# Mutating a minibinder against shikimate kinase

The binder covers a surface of Heyndrickxia shikimate kinase made of helices and loops, where alanine, proline and phenylalanine side chains lie among charged ones. The binder itself has 68 residues, forming three helices and a short tail.

Target sequence: MNKRIYLTGFMGAGKTTVGHALASLLGSAATDLDRWIEDEEGMPPAAIFAVKGEAYFRRKETEMLKRAASLAGVIMTGGGIVMREENACLLKRDGVTVFLDCDPEILVSRIQNDPSRPVATGRTKEEIIALYKKRRPFYLSCADLVIDTTGKSVAEIVAEISGRIKTEAFGYTGACKDGGANVDK

Starting binder: MSKEEREYREWLVKELIKYMYKKHKDSEFPNPEEYKKIKKWEKYLLKNLDNDEIFKNVERFLRFPVEL

In silico complex, binder last:
Amino acid sequence: MNKRIYLTGFMGAGKTTVGHALASLLGSAATDLDRWIEDEEGMPPAAIFAVKGEAYFRRKETEMLKRAASLAGVIMTGGGIVMREENACLLKRDGVTVFLDCDPEILVSRIQNDPSRPVATGRTKEEIIALYKKRRPFYLSCADLVIDTTGKSVAEIVAEISGRIKTEAFGYTGACKDGGANVDK
Amino acid sequence: MSKEEREYREWLVKELIKYMYKKHKDSEFPNPEEYKKIKKWEKYLLKNLDNDEIFKNVERFLRFPVEL
Repeated sequence: MNKRIYLTGFMGAGKTTVGHALASLLGSAATDLDRWIEDEEGMPPAAIFAVKGEAYFRRKETEMLKRAASLAGVIMTGGGIVMREENACLLKRDGVTVFLDCDPEILVSRIQNDPSRPVATGRTKEEIIALYKKRRPFYLSCADLVIDTTGKSVAEIVAEISGRIKTEAFGYTGACKDGGANVDK
Repeated sequence: MSKEEREYREWLVKELIKYMYKKHKDSEFPNPEEYKKIKKWEKYLLKNLDNDEIFKNVERFLRFPVEL
């Protein structure tokens, strides 16, 4: 695979699961940008946010996105990455950006039912939906492809992404074939 | 700082550390050294209970982790 495929979308959209499955189908690497930040900082994202603040985390996000230009394959991005204009510009010009769109009611259900989430601080359905609505125009603005994931299996989503990439012009000369090399670069 | 505020912030630390442990435990590659790092962050936070900026960040994160 000679090109990068960025996955964007809100928390609960399935970026990690879809990203790994897509990378497997394409025979490429899968890189989780939040995990890469964690490895570089020696701190989980939660600790970075708590100790160094949101502005620091967003700056590291931009730094790692710039470095992603040296990577190939599928790159899973954090849910807030599109909100910074510099990141949006990078996503629009470098690689193919796929927005995993989903019915906000389904996203809220996944977020509120996640046993790893802190339950004691309280979150309302309305607050989660408001954040999604704030971000969705930015996801759309950055996207080369928009995939509605509502009611679809991971296999269906991955097949749709792969098919859309093969049939649409995105400014690169090769598509990754199953098990093959990109000879058009 | 009042007794109540100190107890609240200690509770916030416990919740953040539980979150970090659960995220690491559920990861594909659990690593004993990561648990040591999480414990180091717990100790740091408990030593800094009077730092309003840190605890505004912790409270914001725990209320809305989806902002990441």

All structures here are computer models, and all effects on binding are predicted from them, not measured. Each variant is built on and compared with the template, the best design so far. Residues belong to the binder unless marked as the target's.

## 1. W41Y and R60S

Q: Would the W41Y and R60S variant hurt the binder's grip on the target?

A: Yes, it is predicted to weaken binding, so the template stays. In helix 2, W41 rests against target M43, A47 and V51. In helix 3, R60 lies against target F49 and forms a salt bridge with target E54. Tyrosine offers a smaller ring and serine has no charge, so either could be costly, but the variant cannot be placed reliably enough to tell.

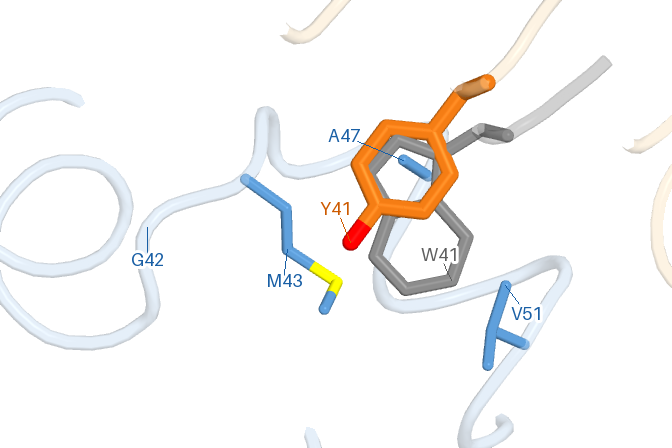
W41Y, with the old side chain gray, the new one orange, and target G42, M43, A47 and V51 blue. These views use one predicted model apiece and draw its polar contacts as dashes; the text goes by what most predictions agree on, which may be fewer bonds.

## 2. V66I and E67D

Q: Does the binder bind the target better with V66I and E67D?

A: Yes, predicted binding is better, and both tail mutations enter the template. V66 nestles among target F10, M11, I111 and L131, whereas I66 finds no lasting partner. E67 sits near the like-charged target E54, whereas the shorter D67 forms a salt bridge with target R135. Better charge pairing may outweigh the lost packing, though the binder also shifts position, which blurs the cause.

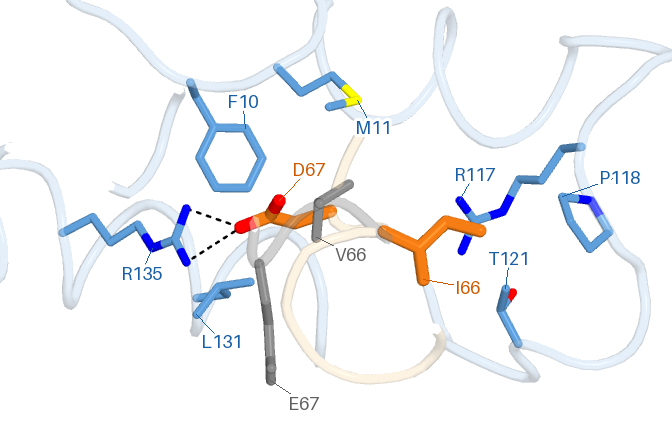
V66I and E67D with target F10, M11, L131 and R135.

## 3. W11L and R63Y

Q: May I ask whether W11L and R63Y reduce how well the binder holds on?

A: Yes, the predicted hold is reduced, and neither is kept. W11 in helix 1 leans on target A120, which the smaller leucine no longer steadily reaches. In helix 3, R63's backbone hydrogen bond to target R123 gives way to tyrosine packing against target T121 and G122, apparently too little compensation.

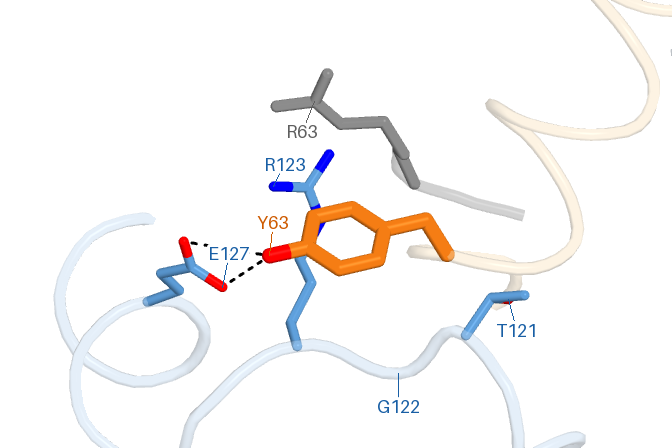
R63Y with target T121, G122, R123 and E127.

## 4. E28G and E34Q

Q: If we introduced E28G and E34Q, should we expect the binder to improve?

A: No, expect a steep decline, so the template stands. E28, in the loop after helix 1, touches target H20, while E34 in helix 2 sits near the like-charged target E38. Glutamine should ease that repulsion and glycine may loosen the loop, but the variant's placement is too uncertain to show what happens.

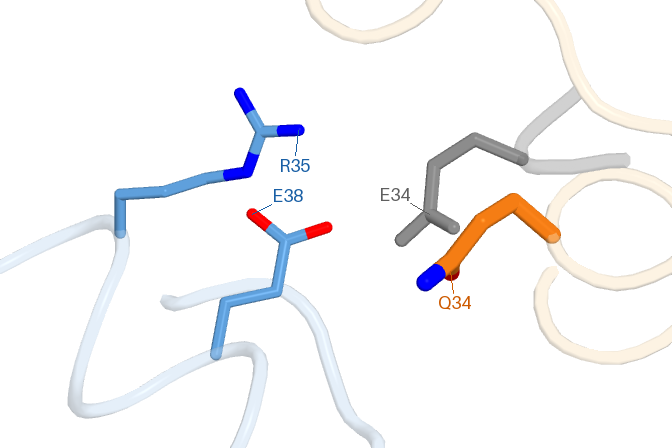
E34Q with target R35 and E38.

## 5. K37R

Q: Would the K37R variant hurt the binder's grip?

A: No, it is predicted to improve it greatly, and R37 joins the template. The lysine in helix 2 has no consistent partner. Arginine lies against target E38, G42 and P44 and forms salt bridges with target E38 and D39. Its broad, flat charged group probably spans the neighboring acids better than lysine's compact amine. Nearby, N31 gains contact with target R35 and a hydrogen bond to target D39.

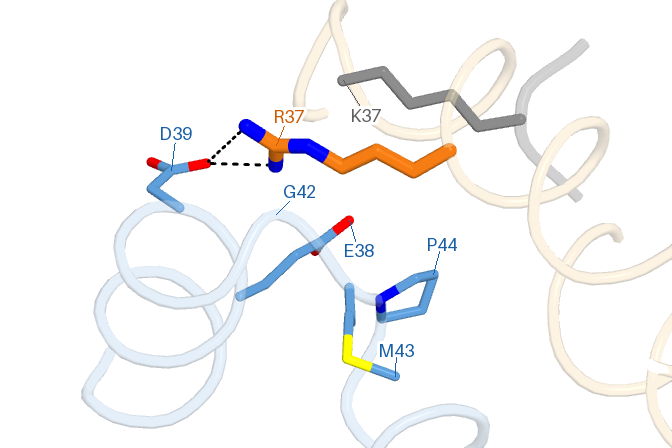
K37R with target E38, D39, G42 and P44.

## 6. F29N and Y44I

Q: Does the binder bind better with F29N and Y44I?

A: No, predicted binding is worse, and both are dropped. In the loop, N29 keeps F29's backbone hydrogen bond to target R35 but loses its packing against target H20. In helix 2, I44 loses Y44's contact with target V51. The aromatic rings may supply reach that their replacements lack.

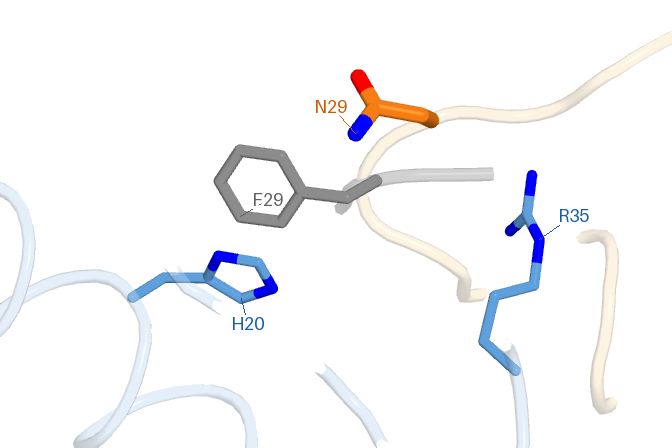
F29N with target H20 and R35.

## 7. K22Q and P65S

Q: If you don't mind my asking, do K22Q and P65S loosen the binder's hold?

A: Yes, the modelled hold is much reduced, so the template is unchanged. Position 22 in helix 1 meets target P115 and S116 either way, and tail position 65 has no regular partner before or after. These contacts do not explain the drop. Losing proline's rigidity might matter, and elsewhere N31 lets go of target R35 and D39.

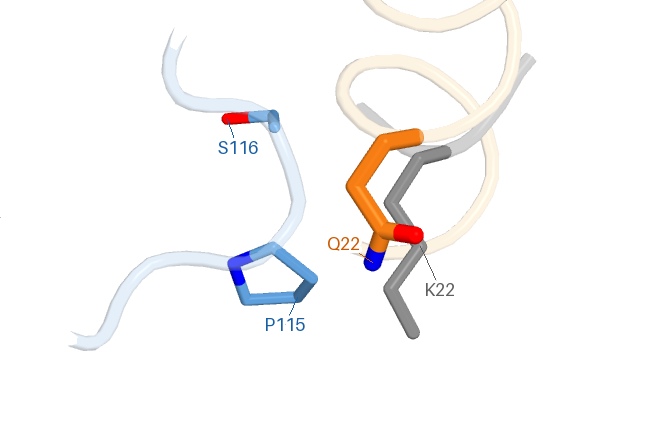
K22Q with target P115 and S116.

## 8. R63V and L68E

Q: If we introduced R63V and L68E, should we expect an improvement?

A: No, expect a large decline, and neither is kept. In the template, R63 lies against the like-charged target R123 and forms a salt bridge with target E127, while the terminal L68 grazes target G79 and G80. Valine cannot form that bridge, and glutamate puts charge where a nonpolar side chain was. With no dependable model of the complex, both explanations are tentative.

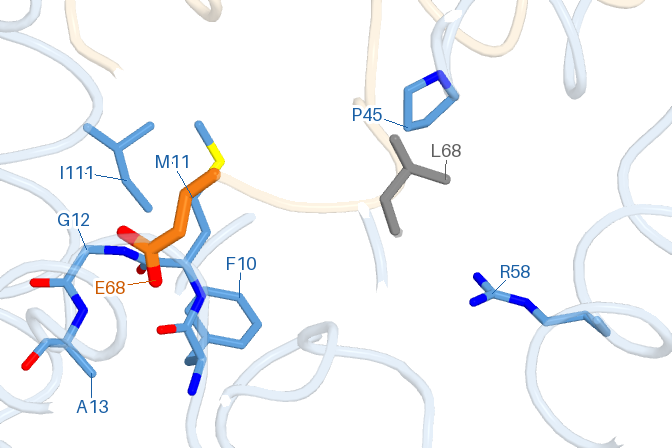
L68E, laid onto the earlier design's pose, with target F10, M11, P45 and R58.

## 9. F29V and I66L

Q: Would the F29V and I66L variant hurt the grip?

A: Yes, it is predicted to weaken binding, so the template stays. V29 only brushes target R35, giving up F29's backbone hydrogen bond there and its packing against target H20. Position 66 skims target R35 with either side chain. The contact changes point toward the loop, though the two mutations are not separated.

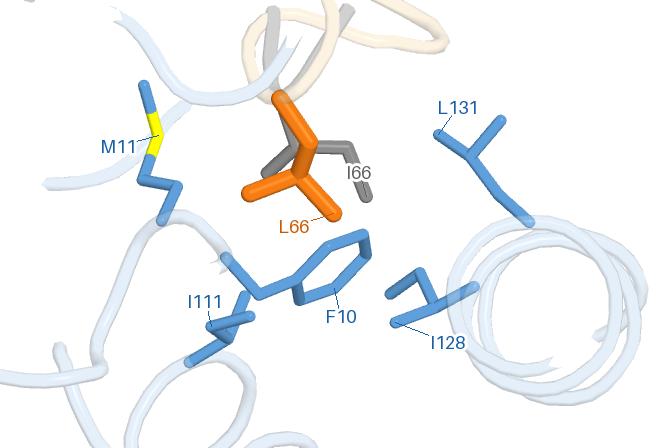
I66L with target F10, M11, I111, I128 and L131.

## 10. K22Q and W41S

Q: Does the binder bind the target better with K22Q and W41S?

A: Yes, computed binding is better, and both are carried forward. Q22 keeps contact with target S116 but loses target P115. W41 covers target M43, A47 and V51 and hydrogen-bonds to the backbone of target G42, whereas serine hardly reaches that patch. Removing bulk may let the binder settle differently: M20 gains target A47, N31 hydrogen-bonds to target E38, and the L68 backbone bonds to target R58.

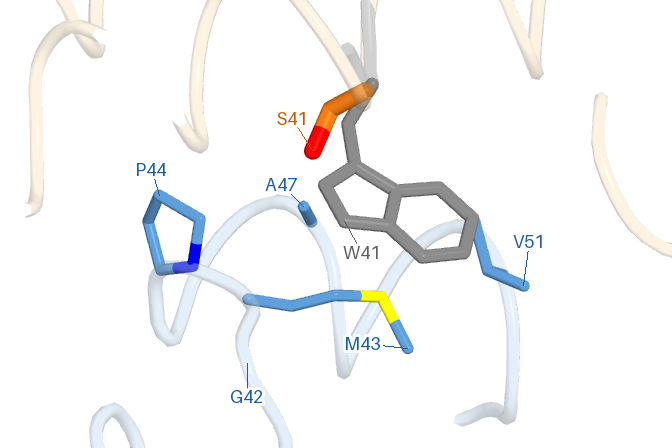
W41S with target G42, M43, P44, A47 and V51.

## 11. M20F and N31S

Q: May I ask whether M20F and N31S reduce the binder's hold?

A: Yes, the predicted hold is sharply reduced, and both are discarded. M20 in helix 1 fits against target P44, A46 and A47. In the loop, N31 touches target R35 and hydrogen-bonds to target E38 and D39. A rigid ring may crowd the first site and serine may fall short of the second, but the variant has no trustworthy placement to confirm either.

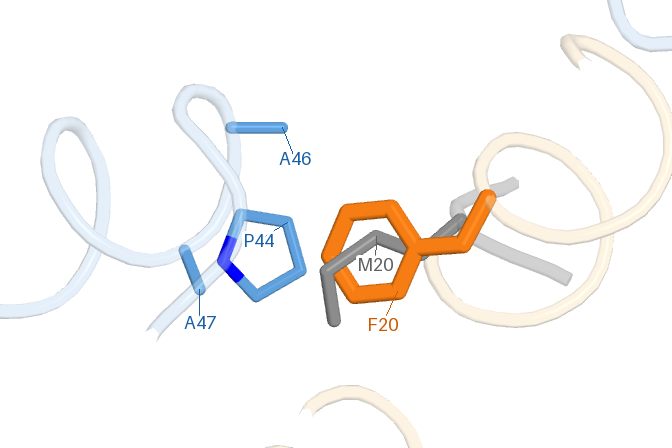
M20F with target P44, A46 and A47.

## 12. R63K and F64E

Q: If we introduced R63K and F64E, should we expect the binder to improve?

A: Yes, improvement is expected, and this becomes the template. Where helix 3 meets the tail, R63's backbone bond to target G122 gives way to light contact from lysine. F64's packing against target R123 becomes a backbone hydrogen bond from E64, whose acid may also suit that positive neighbor. The benefit could be spread out, since the F61 backbone also bonds to target R123, E15 gains target P118, and Y19 gains target R117.

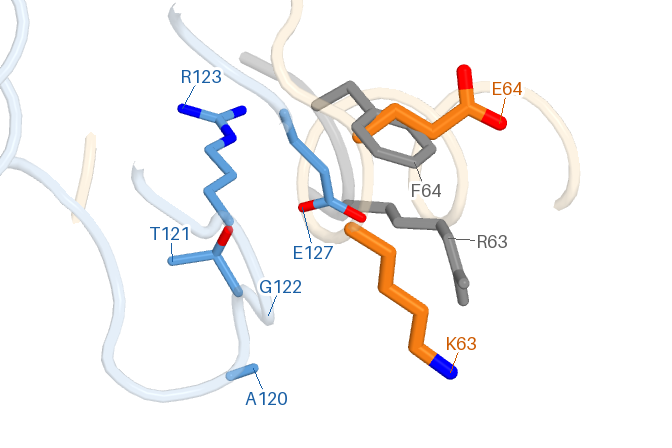
R63K and F64E with target T121, G122, R123 and E127.

## 13. I54L and R60S

Q: Would the I54L and R60S variant hurt the binder's grip?

A: Yes, it is predicted to weaken binding greatly, so neither is kept. In helix 3, I54 presses against target V51, whereas leucine only grazes target A50. S60 loses the salt bridge to target E54 and most of the contact with target F49. Both variants containing R60S fare worse, which suggests the arginine matters, although it is never changed alone.

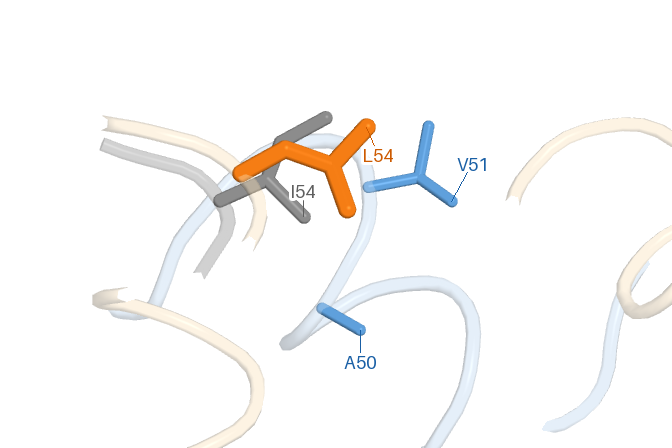
I54L with target A50 and V51.

## 14. D26F and F29Q

Q: Does the binder bind better with D26F and F29Q?

A: No, modelled binding is worse, and the template stands. At the end of helix 1, F26 meets target D114, where D26 only brushed target P115. Q29 keeps F29's contact with target H20 and adds a backbone bond to target R35, but loses target T16. Y19 and Q22 also lose contacts along target P115 to R117, so the new ring may unsettle its neighbors.

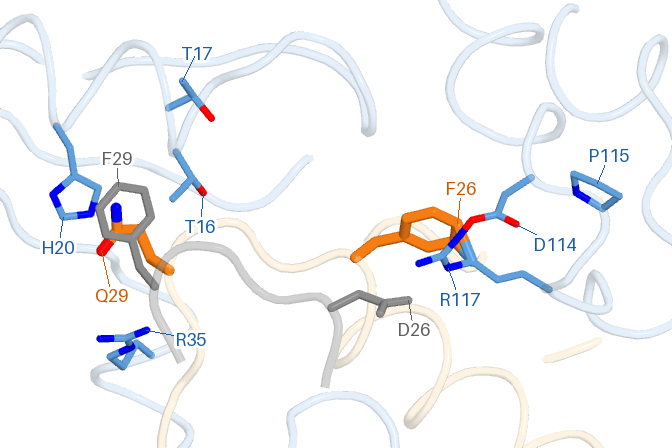
F29Q and D26F with target T16, H20, R35, D114 and P115.

## 15. P30E and I66M

Q: I hope you don't mind my asking, but do P30E and I66M reduce the hold?

A: Yes, the computed hold is reduced, and both are dropped. In the loop, E30 loses P30's backbone hydrogen bond to target R35. In the tail, M66 trades target F49 for target V119 and R123. E64 gains a salt bridge with target K134, but the losses, including Y19's contacts with target S116 and R117, seem to weigh more.

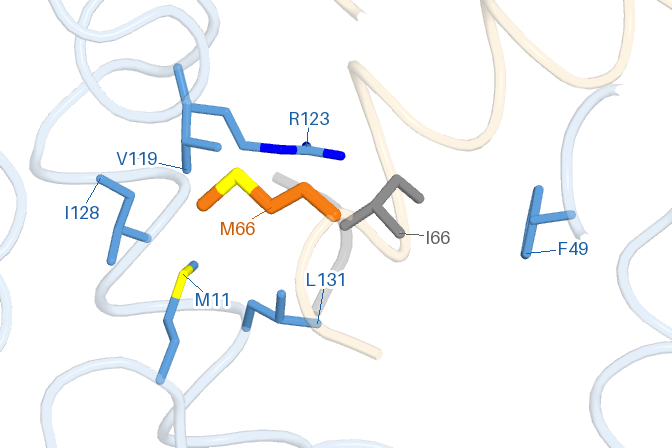
I66M with target F49, V119 and R123.

## 16. M20V

Q: If we introduced M20V, should we expect the binder to improve?

A: No, expect a decline, so M20 stays. Methionine stretches across target P44, A46 and A47, while valine reaches only the proline. L62 also loses target P118. A long, flexible side chain seems to suit this patch of small residues, which would also fit the poor showing of the variant containing M20F.

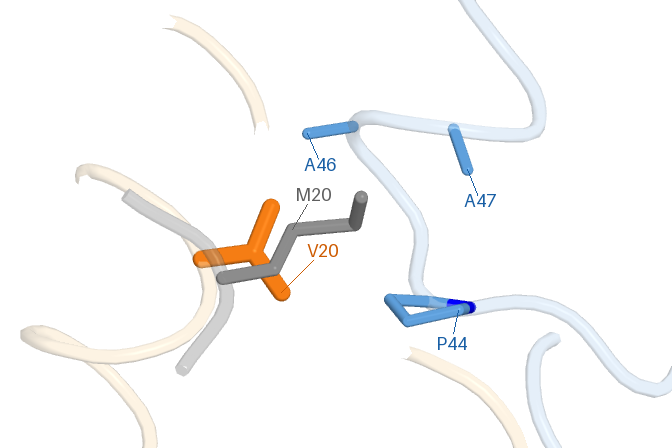
M20V with target P44, A46 and A47.

## 17. P30W

Q: Would the P30W variant hurt the binder's grip?

A: Yes, it is predicted to weaken binding, so P30 stays. Tryptophan makes only glancing contact with target R35 and loses the backbone hydrogen bond there. E34 gains a salt bridge to that arginine, but E28 loses its hydrogen bond to target T17. Proline probably holds the loop in a useful shape, consistent with the variant containing P30E.

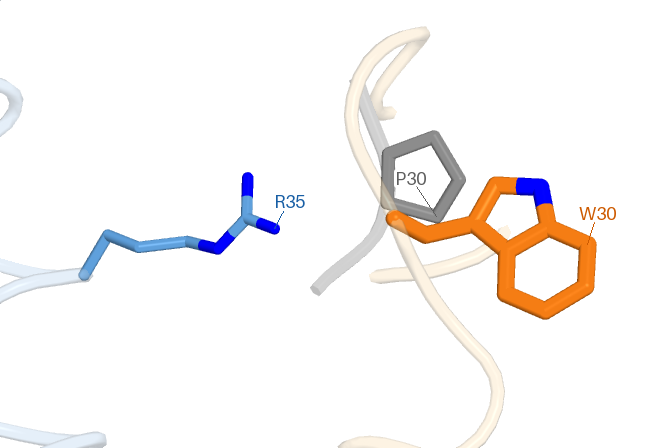
P30W with target R35.

## 18. R37H and I66L

Q: Does the binder bind the target better with R37H and I66L?

A: No, predicted binding is worse, and neither is kept. H37 still lies along the same patch and hydrogen-bonds to target E38, but the salt bridges with target E38 and D39 disappear, as expected of a shorter, mostly neutral side chain. L66 leaves target F49 for target I111 and I128. The lost charge is a plausible cause, though the tail may contribute.

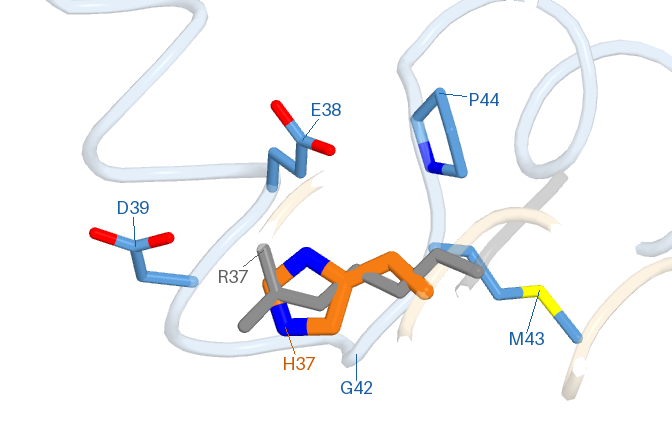
R37H with target E38, D39, G42, M43 and P44.

## The resulting design

The best design is variant 12, which carries K22Q, K37R, W41S, R63K, F64E, V66I and E67D. It is predicted to bind far better than the starting binder, and its interface is modelled with confidence.

Final sequence: MSKEEREYREWLVKELIKYMYQKHKDSEFPNPEEYKRIKKSEKYLLKNLDNDEIFKNVERFLKEPIDL

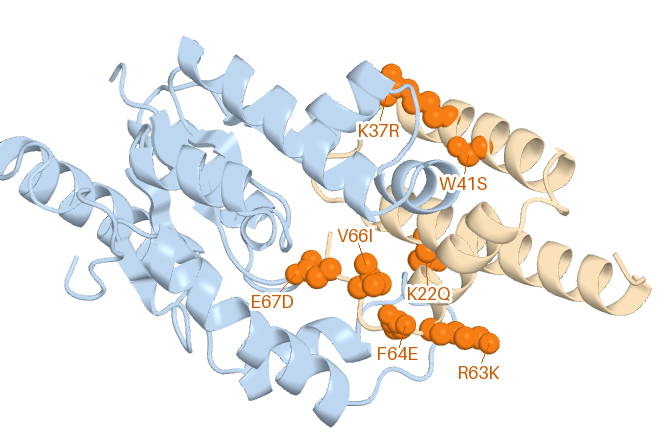
The whole final complex, with the target pale blue, the binder pale orange, and side chains that differ from the start as orange spheres.

## What this target wants from a binder

The predictions favor a nonpolar center flanked by matched charges. Single mutations give the clearest evidence: arginine at 37 to pair with target E38 and D39, methionine at 20 to cover target P44, A46 and A47, and proline at 30 beside target R35.

Combined mutations support the rest less directly. They favor an aromatic ring at 29 against target T16 and H20, asparagine at 31 for target E38 and D39, Y44 and I54 against target V51, and arginine at 60 for target F49 and E54. In the tail, they favor proline at 65, isoleucine at 66, aspartate at 67 for target R135, and leucine at 68 against target P45, F49 and F57. Y19 and F61, never mutated, add aromatic packing around target A46.

The predictions argue against removing the salt-bridging arginines, shortening M20, replacing F29 or the prolines at 30 and 65, or putting an acidic side chain at 68. They do not reward bulk for its own sake: tryptophan at 30 lowers predicted binding, and the best design has serine in place of the tryptophan at 41.